# Shaping a Nanobody Against a MazF-Family Toxin

Our target was a PemK/MazF family toxin from a type II toxin-antitoxin system of Hyphomicrobiales bacteria. The site was a largely hydrophobic patch of loop, strand and helix, bordered by charged side chains.

Target sequence: MICDFADIVVVPFPFTDQPITKRRPAMVFSSTEFNSETGQTVLAMITTAAAGNWPNDVEIVDTRSAGLDHQSFVRWKMFTLPNQLVLRKVGTLSEGDMNGLRRSTRSSFPACTT

Starting nanobody: EVQLVESGGGLVQPGGSLRLSCAASGSLSNIVGEAWYRQAPGKGRELVAGIIFYTNIVYADSVKGRFTISRDNAKNTLYLQMNSLRPEDTAVYYCAFEKLNREKEEIYRYWGQGTLVTVSS

Here is the predicted structure of the unmutated complex.
């Protein structure tokens, strides 16, 4: 399927030994135009609770709009999938959470956002 | 529905090299990951190296810098280049592929038969 920037999607997560962790939420970071033209989607991982010491995690405050049931964070652990492996869309970041995302993007990728 | 056949195992001295191959056949659509596991005598099976999401490569800490995973897409073959081999690398090495069933949203793992690698003087 073809998604847009800030969509929240479900993706496969191979080679885990726990069945419940074989599918994970992720945030779409690439635009619809890029995804359509390349056949690829760039994603950032979504994690529950701020486990670990990753810099610039973005808390998702409006989890309902994002289609998420738990406290969640966007983490700048990026990966790319073919569009056909994106399983389904479950939501989109709220406008308020977009502001947190923009701040973190400037901190994490300063040459790309100035 | 996926068949995997490993080859290239054998006896080698410490410091030596081996190249393992895993030939894949059958229904190879929607493969989301490919990996090498190993099982030493009396131990559980452990991940050695993997390619996930077609481009993301992972290694066990014990093999980093010594082993290299690669794939030949034209031959549907996964490789493991093993350099600077140590006695503790002695194990049966298994190839594994994981295939996505999109309709059920389930991932199924397929295994090869294994190939024995013995590292000893």
């Amino acid at each position: 399927m073809i998604c847009d920037f800030a969509d929240i999607v479900v993706v496969p997560f191979p080679f885990t030994d726990q069945p419940i962790t074989k599918r994970r939420p992720a945030m779409v970071f690439s635009s619809t135009e890029f995804n359509s033209e390349t056949g690829q989607t760039v994603l950032a991982m979504i994690t529950t609770a701020a486990a670990g010491n990753w810099p610039n995690d973005v808390e998702i405050v409006d989890t309902r709009s994002a289609g998420l049931d738990h406290q969640s964070f966007v983490r700048w652990k990026m990966f790319t999938l073919p569009n056909q492996l994106v399983l389904r869309k479950v939501g989109t970041l709220s406008e308020g959470d977009m502001n947190g995302l923009r701040r973190s993007t400037r901190s994490s990728f300063p040459a790309c956002t100035t | 529905e996926v068949q995997l056949v490993e080859s290239g195992g054998g006896l080698v001295q410490p410091g030596g090299s081996l190249r393992l191959s895993c030939a894949a056949s059958g229904s190879l659509s929607n493969i989301v990951g490919e990996a090498w596991y190993r099982q030493a005598p009396g131990k559980g099976r452990e991940l050695v190296a993997g390619i996930i999401f077609y481009t993301n490569i992972v290694y066990a800490d014990s093999v980093k810098g010594r082993f290299t995973i690669s794939r030949d897409n034209a031959k549907n073959t996964l490789y493991l280049q093993m350099n600077s081999l140590r006695p503790e690398d002695t194990a049966v090495y298994y190839c594994a592929f994981e295939k996505l069933n999109r309709e059920k949203e389930e991932i199924y793992r397929y295994w090869g038969q294994g190939t024995l690698v013995t590292v000893s003087s």

Nothing was measured at the bench: every structure and every effect on binding was computed. Numbering runs sequentially along each chain, without antibody conventions.

At the outset, the nanobody's three binding loops, the CDRs, gathered around the target's Pro12, Phe13, Pro14 and Phe15, with CDR3 reaching on to Lys22, Arg23 and Arg88. A script chose substitutions, always in the binder, and applied them to the current lead, initially this starting sequence.

## Design 1

We began with isoleucine in place of Gly33 and asparagine in place of Arg109. The CDR1 glycine grazed the target's Pro14 and Phe15, while the CDR3 arginine sat near its like-charged Lys22. Predicted affinity fell sharply. No reliable pose emerged, so crowding by isoleucine was only a possible explanation.

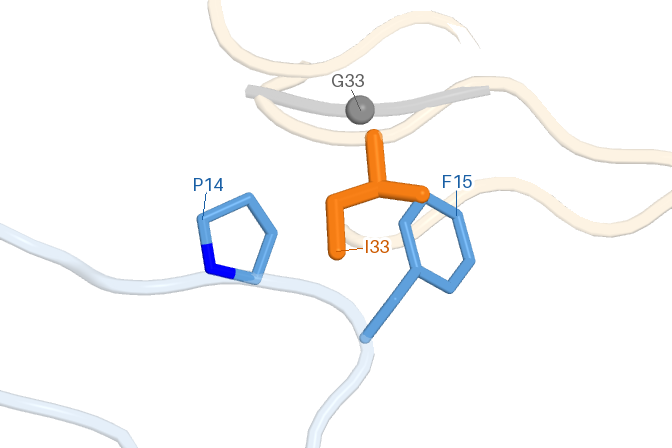
Isoleucine in place of Gly33, overlaid on the earlier pose by the target's Pro14 and Phe15; close-ups show old side chains gray, new ones orange and target residues blue. Here and below, any dashes link polar atoms that lie close in one sampled model; only those that persist from model to model count as bonds in the text.

## Design 2

Next came isoleucine in place of Glu34, which brushed the target's Phe15, and histidine in place of Arg109. This binder was predicted to grip worse than the current lead. Its position was uncertain, and removing the apparent repulsion with the target's Lys22 had again failed to help, at least in this pairing.

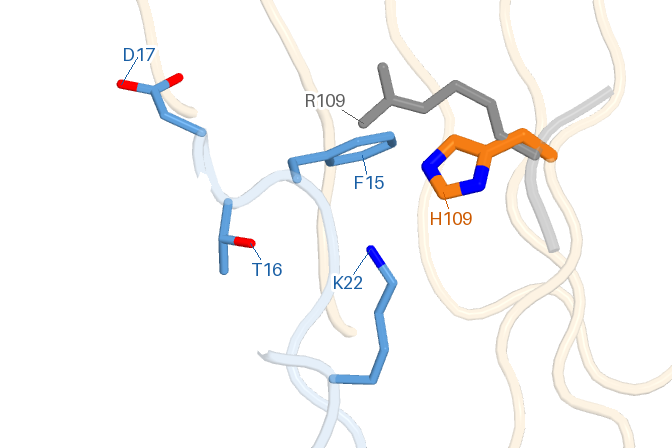
Histidine in place of Arg109, with the target's Phe15, Thr16, Asp17 and Lys22.

## Design 3

Here we had glutamate in place of Ala35, which rested on the target's Phe15, and leucine in place of Phe53, a CDR2 ring touching the target's Pro12, Phe13, Pro14, Phe79 and Leu81. The binder was predicted to stick far worse and could not be placed confidently. Burying a charge or shrinking that ring could each have been costly.

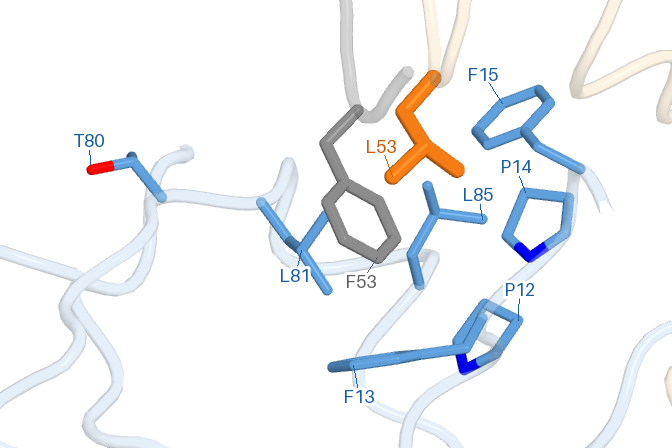
Leucine in place of Phe53, with the target's Pro12 to Phe15, Thr80, Leu81 and Leu85.

## Design 4

This design carried leucine in place of Ile52, which lay against the target's Pro14 and Phe15, and alanine in place of Arg109. Its computed interface was likely worse than the current lead's. Without a dependable pose, we could not separate altered side-chain branching from the loss of arginine.

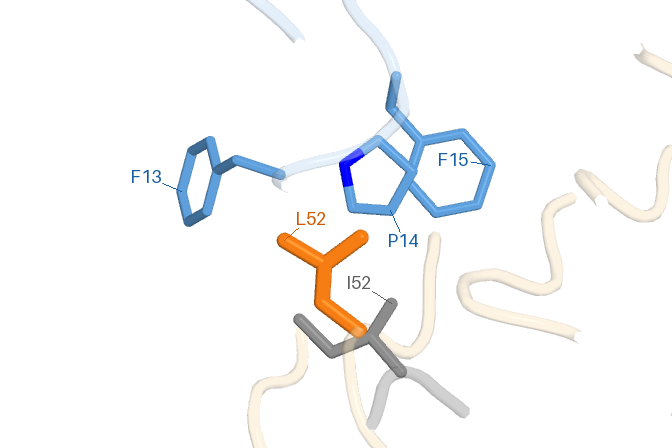
Leucine in place of Ile52, with the target's Phe13, Pro14 and Phe15.

## Design 5

Then came valine in place of Tyr54, which touched the target's Pro82, and histidine in place of Arg102, which hydrogen-bonded to the target's backbone at Gln84 and Val86. Modelled engagement was about as strong as before, and the lead stayed. Valine made no steady contact. Histidine kept the Gln84 bond and added packing on the target's Leu87, perhaps offsetting the losses.

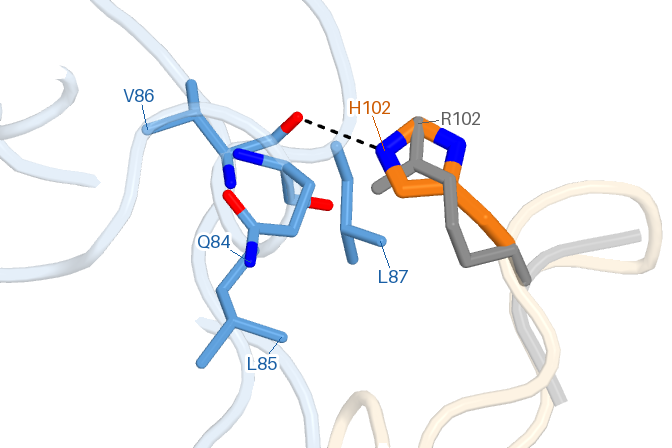
Histidine in place of Arg102, with the target's Gln84, Leu85, Val86 and Leu87.

## Design 6

We tried tyrosine in place of Phe53, the well-surrounded ring, and proline in place of Ile107, which touched the target's Pro12 and Lys22. Predicted affinity rose, and this became the current lead.

Tyrosine kept the ring's contacts and added a hydrogen bond to the target's Pro12 backbone, presumably through its hydroxyl. Proline additionally reached the target's Pro14 and may have stiffened CDR3. The binder's Lys104 and Glu106 now bonded to the target's Arg23, although the binder's Glu98 lost a salt bridge to the target's Lys22.

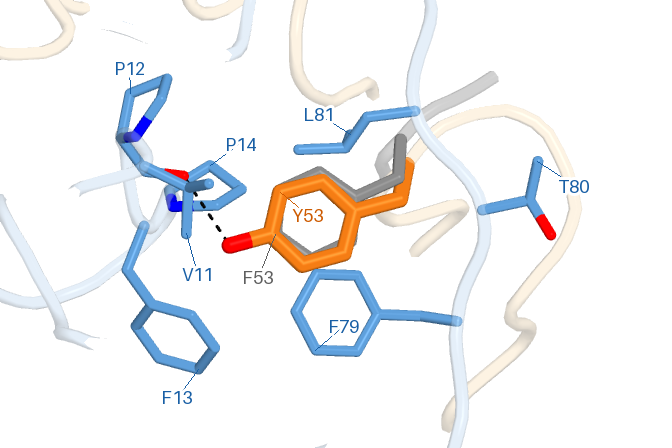
Tyrosine in place of Phe53, with the target's Val11 to Pro14 and Phe79 to Leu81.

## Design 7

Next we had leucine in place of Asn30, a CDR1 residue against the target's Leu85, and alanine in place of Glu106, which touched the target's Lys22 and paired with its Arg23. The predicted grip was much worse, with no trustworthy pose. Alanine cannot form a salt bridge, which offered one plausible cause.

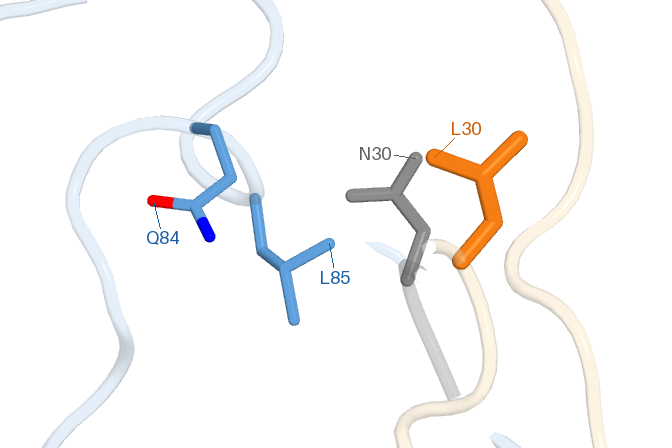
Leucine in place of Asn30, overlaid on the earlier pose by the target's Gln84 and Leu85.

## Design 8

This binder bore threonine in place of Ile31 and arginine in place of Ala96; the originals only skimmed the target's Leu85 and Phe15, respectively. It was expected to stick far worse, and its placement was unresolved. Such faint contacts explained little, though a long, charged arginine may not have fitted.

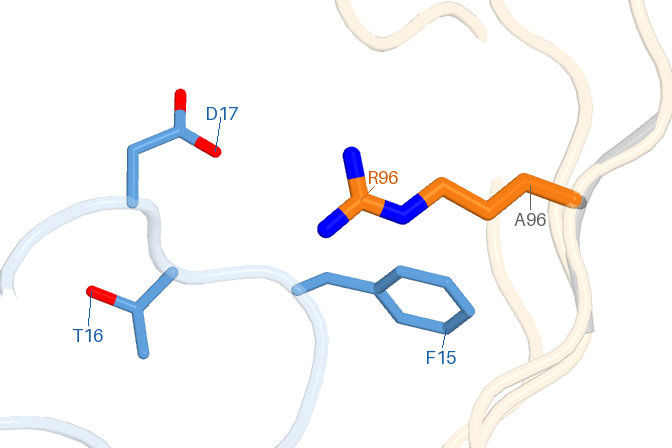
Arginine in place of Ala96, overlaid on the earlier pose by the target's Phe15, Thr16 and Asp17.

## Design 9

We put aspartate in place of Gly33, beside the target's Pro14 and Phe15, and aspartate in place of Glu106, the partner of its Arg23. The computed interface was likely far worse, and no pose was convincing. Position 33 may have had no room for a side chain, or the shorter acid at 106 may have fallen short.

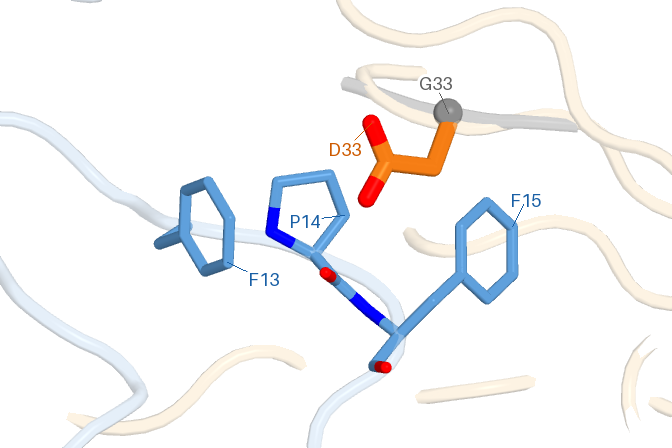
Aspartate in place of Gly33, overlaid on the earlier pose by the target's Phe13, Pro14 and Phe15.

## Design 10

Leucine in place of Asn30, next to the target's Leu85, returned, now with methionine in place of Glu34, at the fringe of its Phe15. The variant engaged more strongly in the prediction and took over as the current lead.

Leucine packed against both Gln84 and Leu85 of the target, plausibly suiting that helix's nonpolar surface. Methionine still only grazed the target's Phe15, and the binder's Arg102 lost its remaining backbone bond. Since leucine was tolerated here, suspicion for design 7 shifted toward losing Glu106.

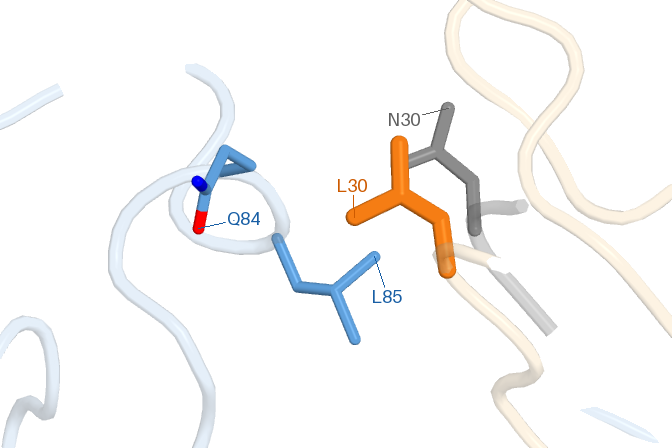
Leucine in place of Asn30, with the target's Gln84 and Leu85.

## Design 11

Now came methionine in place of Tyr53, which bonded to the target's Pro12 backbone, and phenylalanine in place of Lys104, whose backbone bonded to the target's Arg23. Predicted affinity dropped steeply. Phenylalanine preserved its backbone bond, while methionine kept the packing and even reached the target's Val11, but lost the hydrogen bond. Greasy contact alone may not have replaced a rigid ring with a hydroxyl.

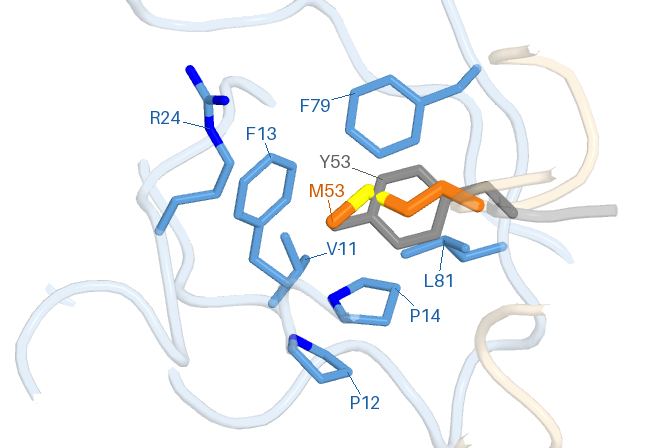
Methionine in place of Tyr53, with the target's Val11 to Pro14, Arg24, Phe79 and Leu81.

## Design 12

We then had aspartate in place of Tyr53, amid its hydrophobic contacts, and tryptophan in place of Glu105, which bonded to the target's Arg23 and paired with its Arg88. The modelled grip was far worse, leaving the pose in doubt. A charge in a nonpolar pocket and a forfeited salt bridge were both credible causes.

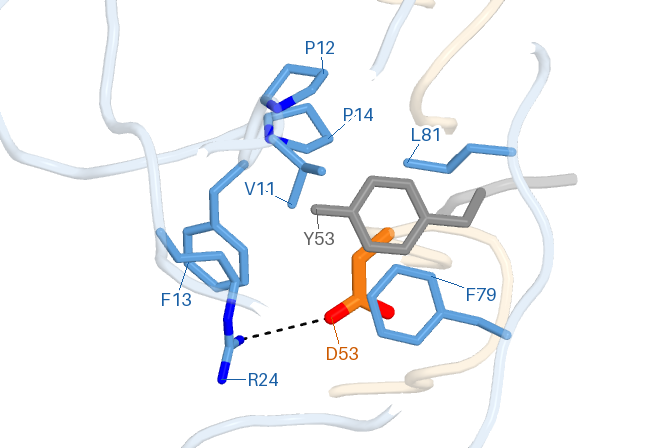
Aspartate in place of Tyr53, with the target's Val11 to Pro14, Arg24, Phe79 and Leu81.

## Design 13

Two original residues came back: asparagine in place of Leu30, which touched the target's Gln84 and Leu85, and isoleucine in place of Pro107, which touched its Pro12, Pro14 and Lys22. The binder was predicted to stick much worse. Their packing on Gln84 and Pro14 vanished, as did the binder's Lys104 bond, although its Arg102 regained both backbone bonds. Leucine, proline or both evidently mattered.

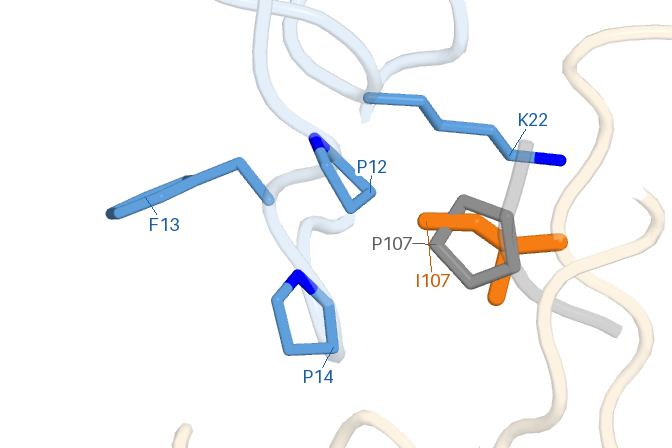
Isoleucine in place of Pro107, with the target's Pro12, Phe13, Pro14 and Lys22.

## Design 14

This design had glycine in place of Ile52, which covered the target's Phe13 and Pro14, and threonine in place of Arg102, by now scarcely touching its Gln84. The computed interface was likely much worse, with no settled pose. Stripping a hydrophobic side chain from the interface's center seemed the likelier cause.

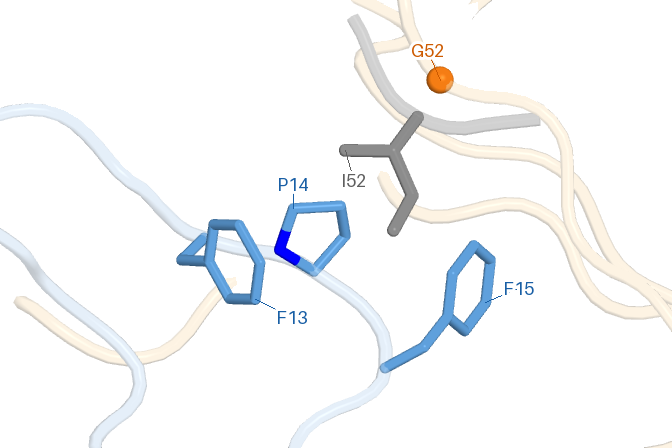
Glycine in place of Ile52, overlaid on the earlier pose by the target's Phe13, Pro14 and Phe15.

## Design 15

Next were glutamine in place of Asn56 and leucine in place of Ile57, CDR2 positions with no steady target contact. Predicted engagement was stronger, making this the current lead. The longer glutamine just reached the target's Met45, Lys77 and Phe79, while leucine stayed clear. The binder's Tyr54 and Glu105 gained packing on the target's Leu81 and Leu87, respectively, so the benefit may have been indirect.

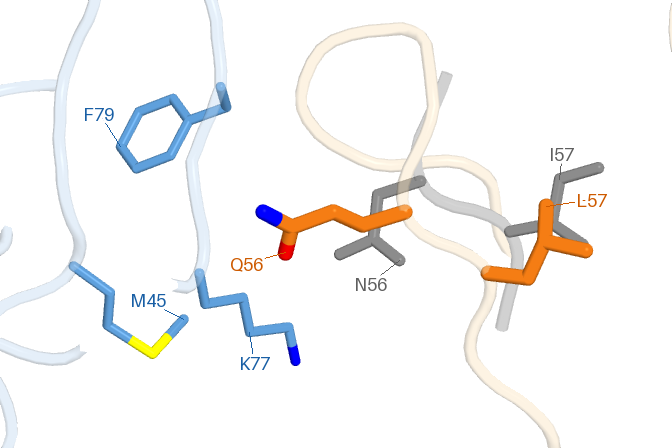
Glutamine and leucine in place of Asn56 and Ile57, with the target's Met45, Lys77 and Phe79.

## Design 16

We tried glycine in place of Tyr54, which lay on the target's Leu81 and Pro82, and aspartate in place of Glu98, which touched its Pro14 and Phe15 and bonded to the Phe15 backbone. Predicted affinity rose, and both substitutions entered the current lead.

Glycine made no steady contact, while aspartate retained glutamate's interactions. The binder's Val32 gained the target's Phe13, and its Leu47 and Ile52 gained Phe15, though its Tyr37 and Tyr53 each lost a contact. A shorter acid or a more flexible CDR2 may have let the target's loop settle better.

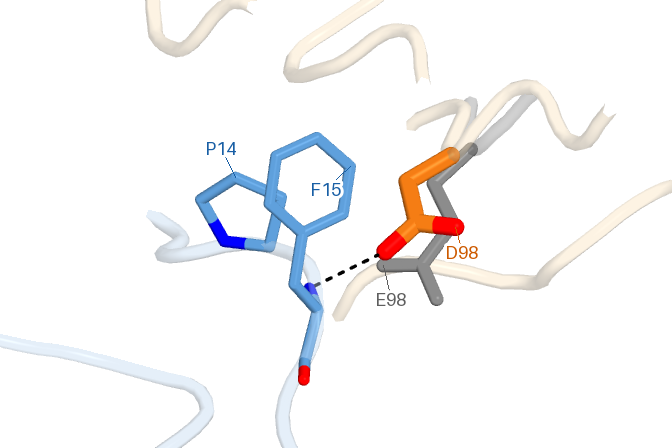
Aspartate in place of Glu98, with the target's Pro14 and Phe15.

## Design 17

Here came valine in place of Gln56, now resting on the target's Lys77, and asparagine in place of Arg102, still skimming its Gln84. The predicted grip was far worse, and the binder could not be reliably positioned. Valine may have lacked glutamine's reach, though Arg102 could have mattered more than its contacts suggested.

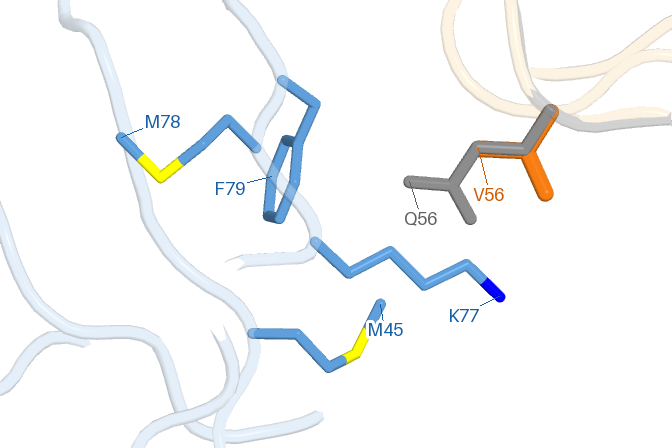
Valine in place of Gln56, overlaid on the earlier pose by the target's Met45, Lys77, Met78 and Phe79.

## Design 18

This binder carried threonine in place of Val32, which nestled among the target's Pro12, Phe13, Pro14 and Leu85, and phenylalanine in place of Met34, at the edge of its Phe15. It was expected to stick far worse. Threonine lost the Phe13 contact, phenylalanine gained nothing, and the binder's Leu47 left Phe15. A hydroxyl may have been unwelcome in that nonpolar spot, though the contact changes were modest for such a drop.

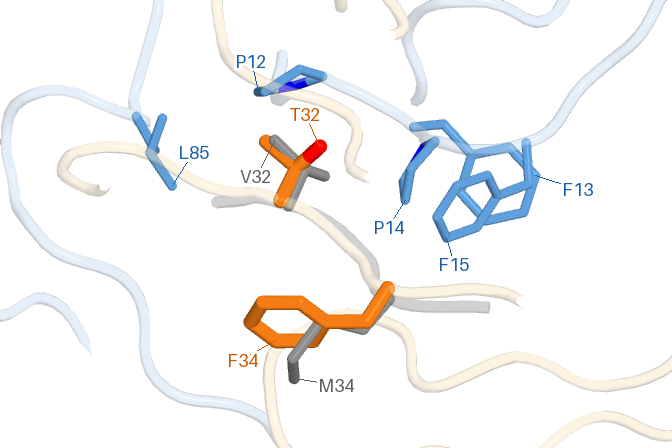
Threonine and phenylalanine in place of Val32 and Met34, with the target's Pro12 to Phe15 and Leu85.

## Design 19

We put tryptophan in place of Val32, in that same hydrophobic nook, and serine in place of Ile51, which lightly touched the target's Phe15. The computed interface was likely far worse, with no credible pose. Tryptophan may have overfilled the space, or serine may have weakened the nanobody's own core.

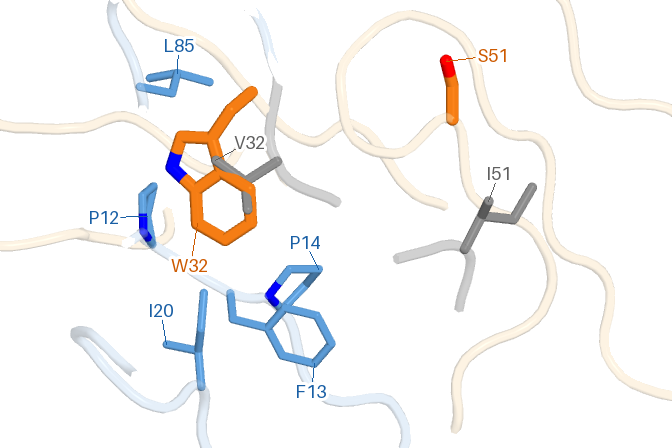
Tryptophan and serine in place of Val32 and Ile51, with the target's Pro12, Phe13, Pro14, Ile20 and Leu85.

## What the target wants

Design 16 was the best overall, predicted to bind far better than the start, with a confidently modelled interface. It carried forward Leu30, Met34, Tyr53, Gly54, Gln56, Leu57, Asp98 and Pro107.

Final nanobody: EVQLVESGGGLVQPGGSLRLSCAASGSLSLIVGMAWYRQAPGKGRELVAGIIYGTQLVYADSVKGRFTISRDNAKNTLYLQMNSLRPEDTAVYYCAFDKLNREKEEPYRYWGQGTLVTVSS

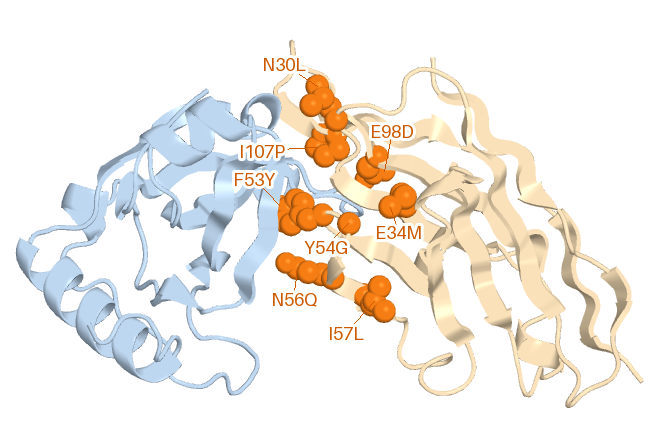
The final complex, with the target pale blue, the binder pale orange and side chains that differ from the start as orange spheres.

Substitutions came in pairs, so individual preferences remained inferences. The predictions favored a snug hydrophobic cradle for the target's Pro12 to Phe15, built from the binder's Val32, Ala35, Leu47, Ile52, Val58, Leu100 and Pro107. Within it, they favored tyrosine at 53 and a short acid at 98, each bonding to the target's backbone.

At the rim, they favored leucine at 30 against the target's Gln84 and Leu85, and glutamine at 56 against its Lys77. The binder's Glu105 paired with the target's Arg88, and its Glu106 with Lys22 and Arg23. The binder's Arg109, initially an apparent liability, ended up paired with the target's Asp17. Position 54 needed no large side chain.

The predictions argued against adding a side chain at binder position 33, introducing charge at 35, 53 or 96, making 32 polar or bulky, stripping 52, and giving up the glutamates at 105 and 106.